Interviewer: The target is a pentatricopeptide repeat-containing protein from Rotaria magnacalcarata: MPTKVLDLYDKMEIEPNAATLSILFSASAQIRNDRAKTIGKRLLGKMINYDQKNIAVFNSAIHMLMRFLDVKGAEDVFDLIKEKDIYSYGAMIKGYNDNGKYEKALNLYENMNVKPDAIIYELIFNSCAQLSNNRAKIIEQLRYFPREFQ

The starting nanobody, numbered sequentially along its chain, is: QVQLVESGGSLVQPGGSLRLSCAASGRTSGLKVMGWFRQAPGKEREFVAAIILRLDVTNYADSAKGRFTLSRDNTKNTVYLQMNSLKPDDTAVYYCAAAENVGGYRDVDGDYYWGQGTQVTVSS

This is the structural model for those sequences.
């Protein structure tokens, strides 16, 4: 399925809409080979057509770049988002964890300007478990996690 | 405060080439996108090409694809538009534009810093 999506894009004469672009980023992330990375990174230029009303496009690009092990690229896309939502932070924190950047995940969590949900708390718990340092222990002890999460 | 200075506009024959440059100065650290618009006599200003600076990815209008190449100097706040296979229909004032936001850049009504323009004339 993902390979068919990329093949159809290569033959398209029409610009993708926001939903299609998000699907193309997801397909590229799933394939992860050199062709998918080339297509996916070229698709980043299409983000110029979108703004805060289409934040899912940017969040999908973050996910793709993190799957490509391109943490800097994902940070650059995140910085393009004027007002981040909970899914933007989730994509970054999960991506940091998947790329072994646990301190960056905690730094981002501490600077979030939206209220974390249960998914964010689960991701941060994993970051803390991987670090096992004084900072991580302090964060785990602050009872910031919901009671059902304990 | 961002200032944009274009250069490279000239008179050329059909099929010729030109390279435009746009240098940004001032408080450039907030810029996300730079690119080019053009305005032919009696027409509205239209999008030509843009680059998302940090990602180094480009987007082109259909009229520019295959003939124009947008690039930048990573050590300078300068973008270049290489224009090949020029046609009389390419005759226009070319304006450099820069934005602190990505979305809507192809829309001339966006919040841009503008250069003063450089004239490109392709005589038949």
């Amino acid at each position: 399925m993902p390979t068919k999506v990329l093949d159809l894009y290569d033959k398209m004469e029409i610009e993708p809409n926001a939903a299609t672009l998000s699907i193309l980023f997801s397909a590229s992330a799933q394939i992860r080979n050199d062709r998918a990375k080339t297509i996916g990174k070229r698709l980043l230029g299409k983000m110029i057509n979108y703004d805060q009303k289409n934040i899912a496009v940017f969040n999908s690009a973050i996910h793709m770049l993190m799957r490509f092990l391109d943490v800097k690229g994902a940070e650059d896309v995140f910085d393009l988002i004027k007002e981040k939502d909970i899914y933007s932070y989730g994509a970054m924190i999960k991506g940091y964890n998947d790329n072994g950047k646990y301190e960056k995940a905690l730094n981002l969590y501490e600077n979030m300007n939206v209220k974390p949900d249960a998914i964010i708390y689960e991701l941060i718990f994993n970051s803390c478990a991987q670090l096992s340092n004084n900072r991580a222990k302090i964060i785990e002890q602050l009872r910031y996690f919901p009671r059902e999460f304990q | 405060q961002v200032q944009l200075v274009e250069s490279g506009g000239s008179l050329v024959q059909p099929g010729g080439s030109l390279r435009l440059s746009c240098a940004a100065s001032g408080r450039t650290s907030g810029l996300k996108v730079m690119g080019w618009f053009r305005q032919a006599p009696g027409k509205e200003r239209e999008f030509v090409a843009a680059i998302i600076l940090r990602l180094d990815v480009t987007n082109y209008a259909d009229s520019a694809k295959g003939r124009f190449t947008l690039s930048r100097d990573n050590t300078k706040n300068t973008v270049y538009l290489q224009m090949n296979s020029l046609k009389p229909d390419d005759t226009a004032v070319y304006y450099c534009a820069a934005a602190e936001n990505v979305g809507g850049y192809r829309d001339v009504d966006g919040d841009y810093y503008w250069g003063q323009g450089t004239q490109v004339t392709v005589s038949s």

Designer: All structures and binding effects here are computed predictions, not laboratory measurements.

Interviewer: How do V102->Q and Y105->E, in the binder's CDR3, fare?

Designer: This mutant is far inferior to the starting design by the score. V102 originally rests against target I48 and L80, and Y105 against I48, but the mutant has no reliable placement. Polar and charged groups probably suit this greasy patch poorly, though either replacement could be responsible.

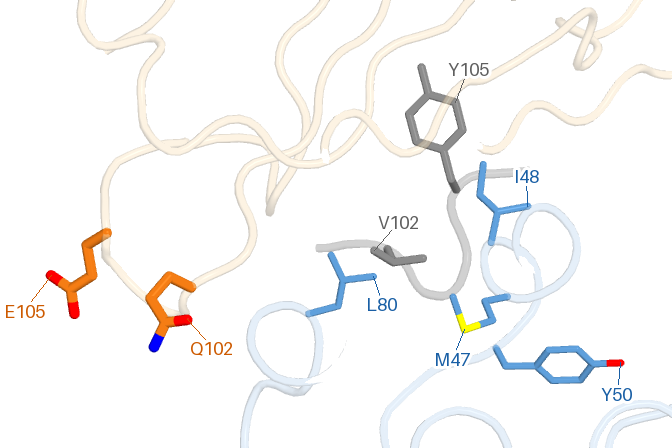
V102->Q and Y105->E overlaid on the earlier pose, with old side chains gray, new ones orange, and target M47, I48, Y50 and L80 blue. The close-ups each come from a single predicted structure, whose polar contacts are dashed; a bond that most other predictions lack is treated as absent in the text.

Interviewer: What about V57->P in CDR2 with G103->S in CDR3?

Designer: By the score, it is inferior to the incumbent, still the starting design. Proline keeps valine's contacts with target L44 and G45. Serine touches target D51, but glycine's backbone hydrogen bond to target Y50 is gone. That loss may be the cost, although proline also restricts the backbone.

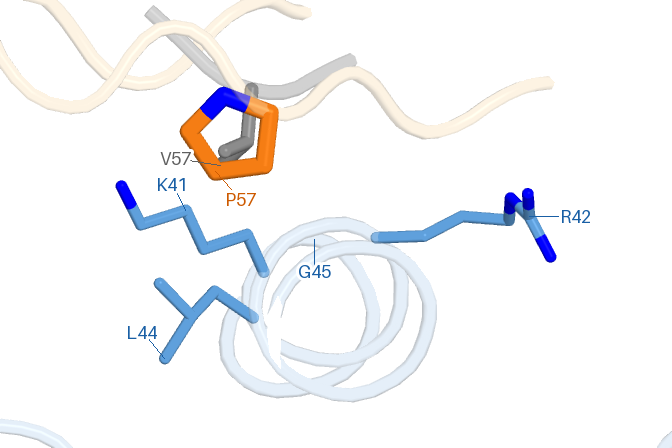
V57->P beside target K41, R42, L44 and G45.

Interviewer: And V57->D with N101->W?

Designer: The score rates that far inferior. Binder V57 lies against target L44 and G45, while N101 in CDR3 only grazes target K82. With both replaced, no convincing complex emerges. Burying aspartate's charge is plausibly costly, but tryptophan's bulk could also contribute.

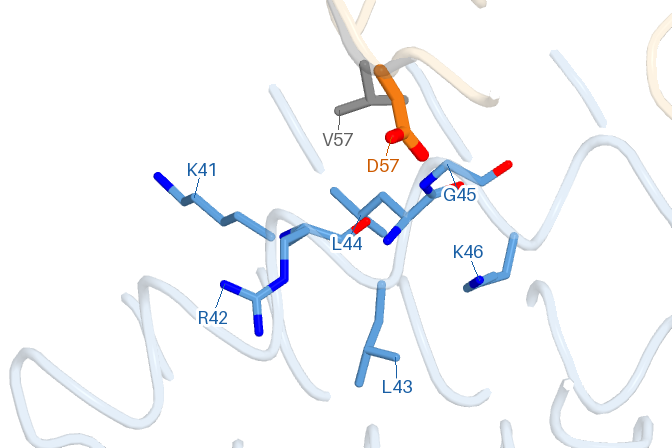
V57->D overlaid on the earlier pose, near target K41 through K46.

Interviewer: What does L55->K do in CDR2?

Designer: It is far inferior by the score. Leucine nestles against target D76 and V77, whereas the lysine mutant finds no dependable pose. A neighboring aspartate makes lysine look attractive, but the spot apparently needs nonpolar packing more than another charge.

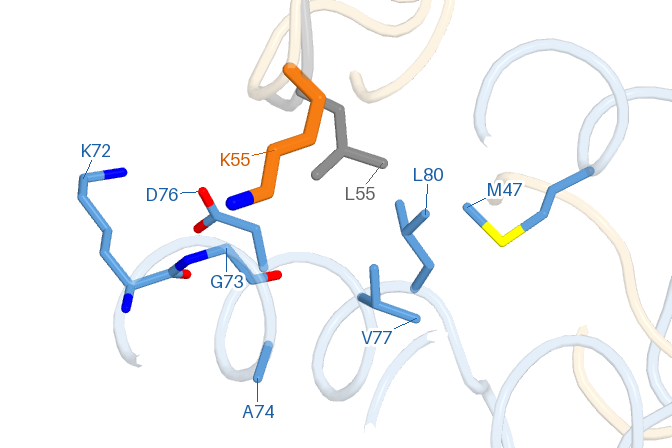
L55->K overlaid on the earlier pose, near target K72, G73, D76, V77 and L80.

Interviewer: How about I52->L in CDR2 with G104->F in CDR3?

Designer: This mutant is superior by the score and becomes the incumbent. Isoleucine contacts target L80, and leucine reaches both L80 and I48. Phenylalanine leans on I48, where glycine only skims target I48 and Y50. Binder V102 also gains target F58, while binder N59 leaves I48. Fuller hydrophobic coverage is a likely explanation, though I cannot divide the credit.

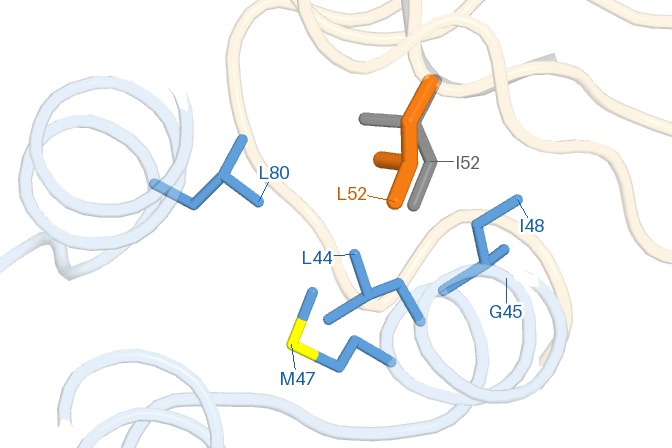
I52->L near target L44, G45, M47, I48 and L80.

Interviewer: What happens with V57->F and N59->Q, both in CDR2?

Designer: The result is far inferior by the score. Position 57 trades target L44 for I48 while keeping G45, and position 59 moves from G45 to I48. The nanobody shifts, with its R54 reaching target K72 and its K32 losing target L80. The larger side chains may not fit the original arrangement.

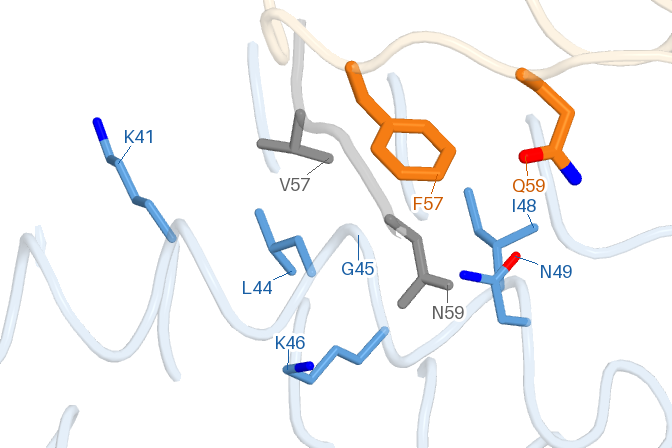
V57->F and N59->Q near target K41, L44, G45, K46, I48 and N49.

Interviewer: And the reversion L52->I together with Y105->H?

Designer: The score puts it about level, so the incumbent stays. Isoleucine here touches target I48 and L80 just as leucine does. Tyrosine rests on target N49, while histidine contacts both I48 and N49, hydrogen bonding to N49 and the I48 backbone. Extra hydrogen bonds need not help, perhaps because they displace bonds to water. Either aliphatic residue seems workable at binder position 52, unless the replacements offset each other.

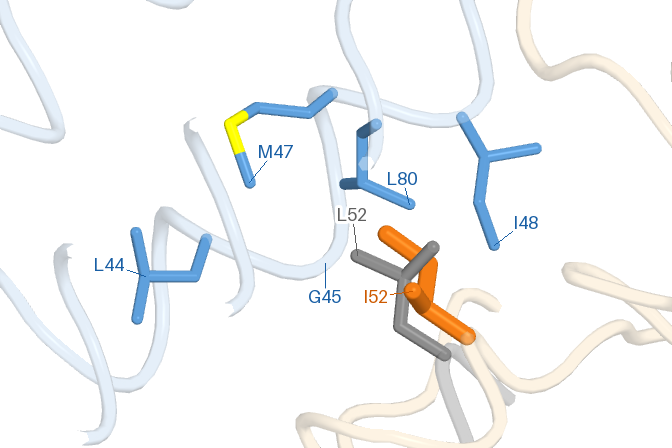
L52->I near target L44, G45, M47, I48 and L80.

Interviewer: What of I51->T and L55->Y in CDR2?

Designer: That mutant is far inferior by the score. In the incumbent, I51 hardly reaches target I48, while L55 fits against target G73, D76 and V77. The mutant cannot be placed with confidence. Tyrosine may be too large for that site, or threonine may weaken the loop's support.

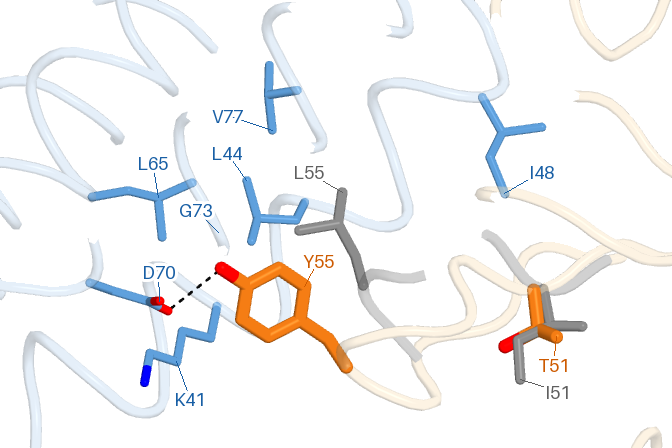
L55->Y and I51->T with target residues including L44, I48, G73 and V77.

Interviewer: How does K32->I in CDR1 do with Y105->I?

Designer: By the score, it is far inferior. The contacts of binder K32 with target L80 and binder Y105 with target N49 give way to an uncertain pose. Isoleucine might seem a natural partner for L80, but its branched shape reproduces neither lysine's reach nor tyrosine's flat ring. Which difference matters is unresolved.

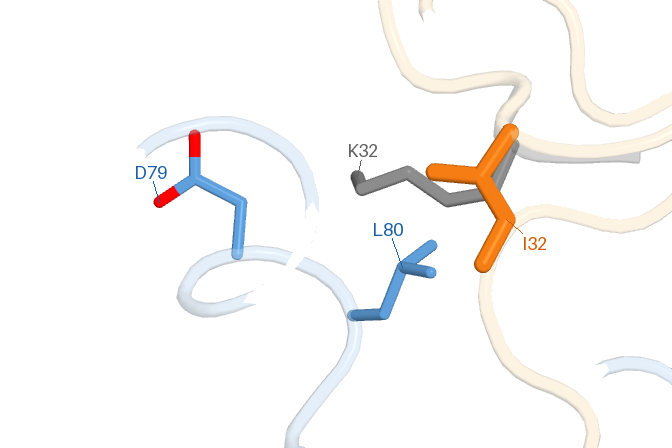
K32->I overlaid on the earlier pose, beside target D79 and L80.

Interviewer: And G30->S in CDR1 with G110->H in CDR3?

Designer: The pair is superior by the score, and both carry forward in the new incumbent. Neither position makes a consistent target contact before or after, so contacts do not explain the gain. Replacing flexible glycines might steady the loops, but that is conjecture.

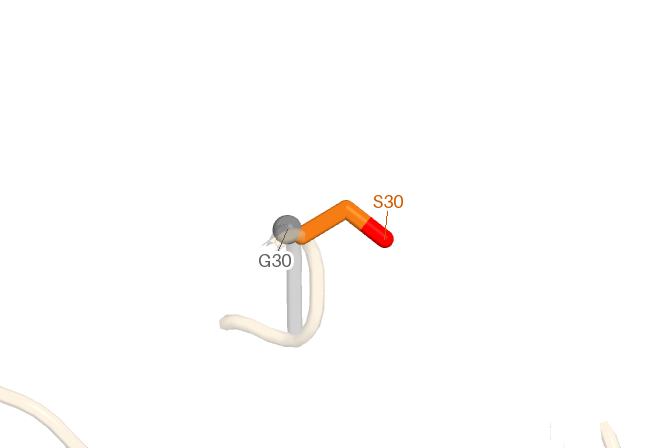
G30->S, with no target residue close enough to be drawn.

Interviewer: What comes of A50->F in CDR2 and G103->Y?

Designer: A mutant that is far inferior by the score. Alanine touches target I48, but phenylalanine has no lasting partner. Glycine's backbone hydrogen bond to I48 disappears, and tyrosine lies against target D79 instead. In the shifted pose, binder K32 leaves target L80 for salt bridges with D76 and D79, while binder R54 loses its bridge to D79. I suspect that added bulk prevents the close approach the small residues allow.

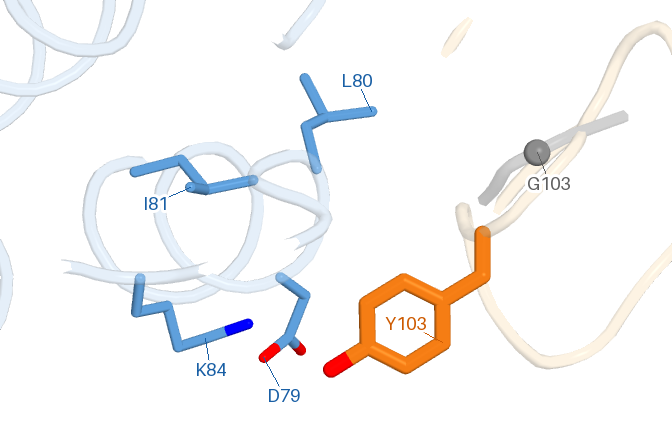
G103->Y near target D79, L80, I81 and K84, with the old binder overlaid on the new pose.

Interviewer: What about T58->P in CDR2?

Designer: It proves superior by the score and takes over as incumbent. Threonine and proline both just brush target G45. Elsewhere, binder F104 gains packing against target I48, and binder L52 loses target M47. Proline may hold the backbone in a useful shape, since its own contact explains little.

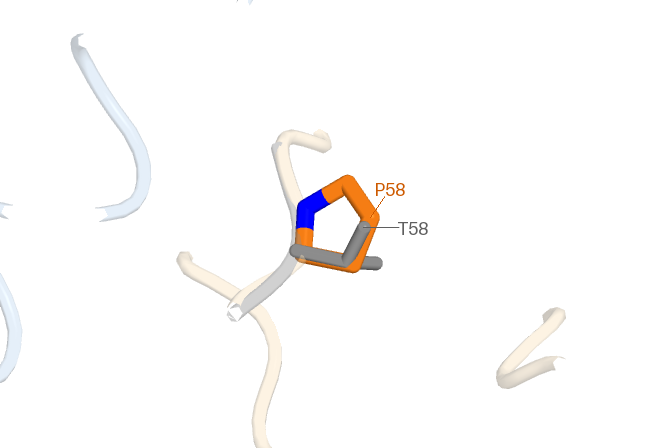
T58->P, with no target residue near enough to be drawn.

Interviewer: And N59->L?

Designer: The score marks it far inferior. Asparagine sits against target G45 and K46, whereas leucine contacts target I48 in a different pose. As with the earlier glutamine, a move toward I48 accompanies a poorer result. Asparagine's short, polar side chain may suit the original arrangement better.

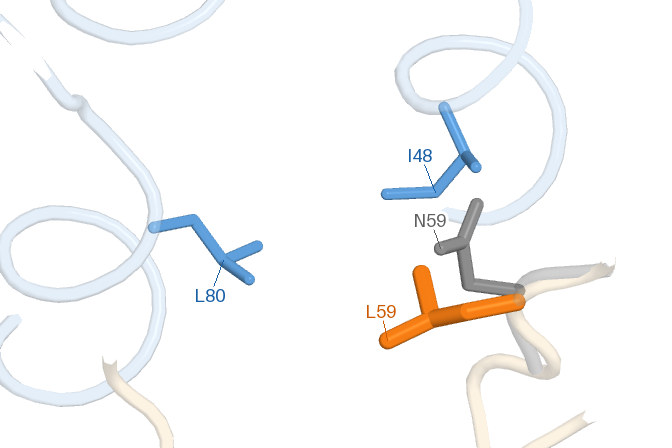
N59->L near target I48 and L80, with the old binder overlaid on the new pose.

Interviewer: How do L52->T and F104->Y compare?

Designer: Together they are far inferior by the score. Binder L52 covers target I48 and L80, and F104 both presses on I48 and hydrogen bonds to it, backbone to backbone. No trustworthy pose remains for the mutant. Each replacement brings a hydroxyl toward a nonpolar surface, and threonine is also smaller, so either could be at fault.

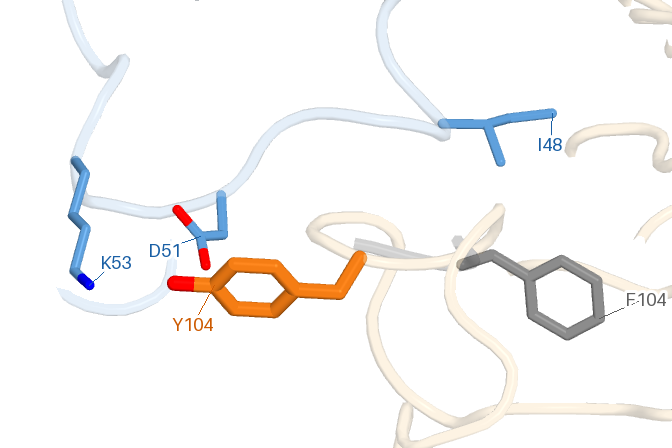
F104->Y overlaid on the earlier pose, near target I48, D51 and K53.

Interviewer: What does V57->F do alone?

Designer: It is far inferior to the incumbent by the score. Valine tucks against target R42, L44 and G45, while the phenylalanine mutant has no well-defined placement. This time the replacement is isolated, and it suggests that a ring is too big so close to the target helix.

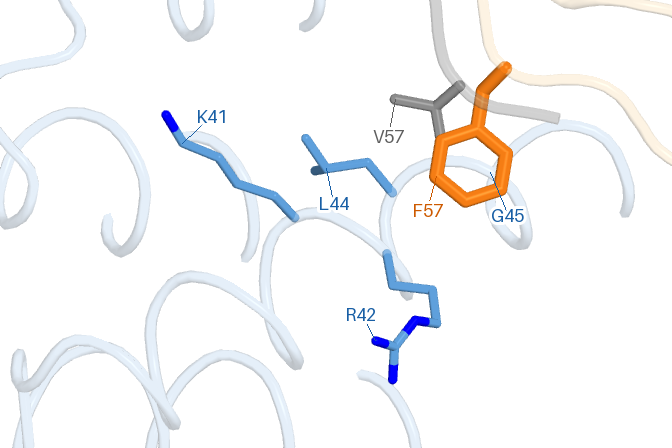
V57->F beside target K41, R42, L44 and G45.

Interviewer: Which design comes out best overall?

Designer: The one carrying G30->S, I52->L, T58->P, G104->F and G110->H. It is far superior to the start by the score, and its interface is predicted with confidence: QVQLVESGGSLVQPGGSLRLSCAASGRTSSLKVMGWFRQAPGKEREFVAAILLRLDVPNYADSAKGRFTLSRDNTKNTVYLQMNSLKPDDTAVYYCAAAENVGFYRDVDHDYYWGQGTQVTVSS

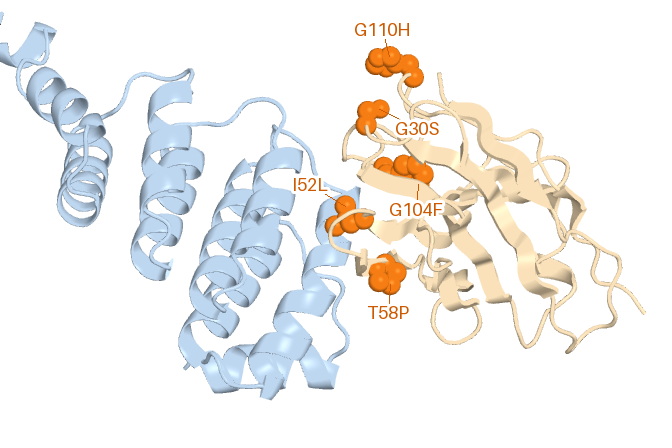
The whole final complex, with the target pale blue, the binder pale orange, and side chains that differ from the start as orange spheres.

Interviewer: So what does this target want from a binder?

Designer: The predictions favor closely fitted nonpolar coverage of target I48 and L80. Binder L52 and V102 touch both, V33, A50 and F104 surround I48, and K32 lies against L80. CDR2 appears to need moderately sized aliphatic residues: leucine or isoleucine at 52, leucine at 55 against target G73, D76 and V77, and valine at 57 against target R42, L44 and G45.

Around that core, binder R54 forms salt bridges with target D76 and D79, and framework K65 with target E15, though no mutant tests these directly. Binder G103 and F104 supply backbone hydrogen bonds. The predictions favor keeping glycine at 103, asparagine at 59 and a ring at 105 beside target N49, with proline at 58 in a supporting role.

They disfavor lysine at binder position 55, phenylalanine at 57 and leucine at 59, each tested alone. Paired replacements also caution, less conclusively, against bulk at 50, 55 or 103 and against new polar groups in the hydrophobic core.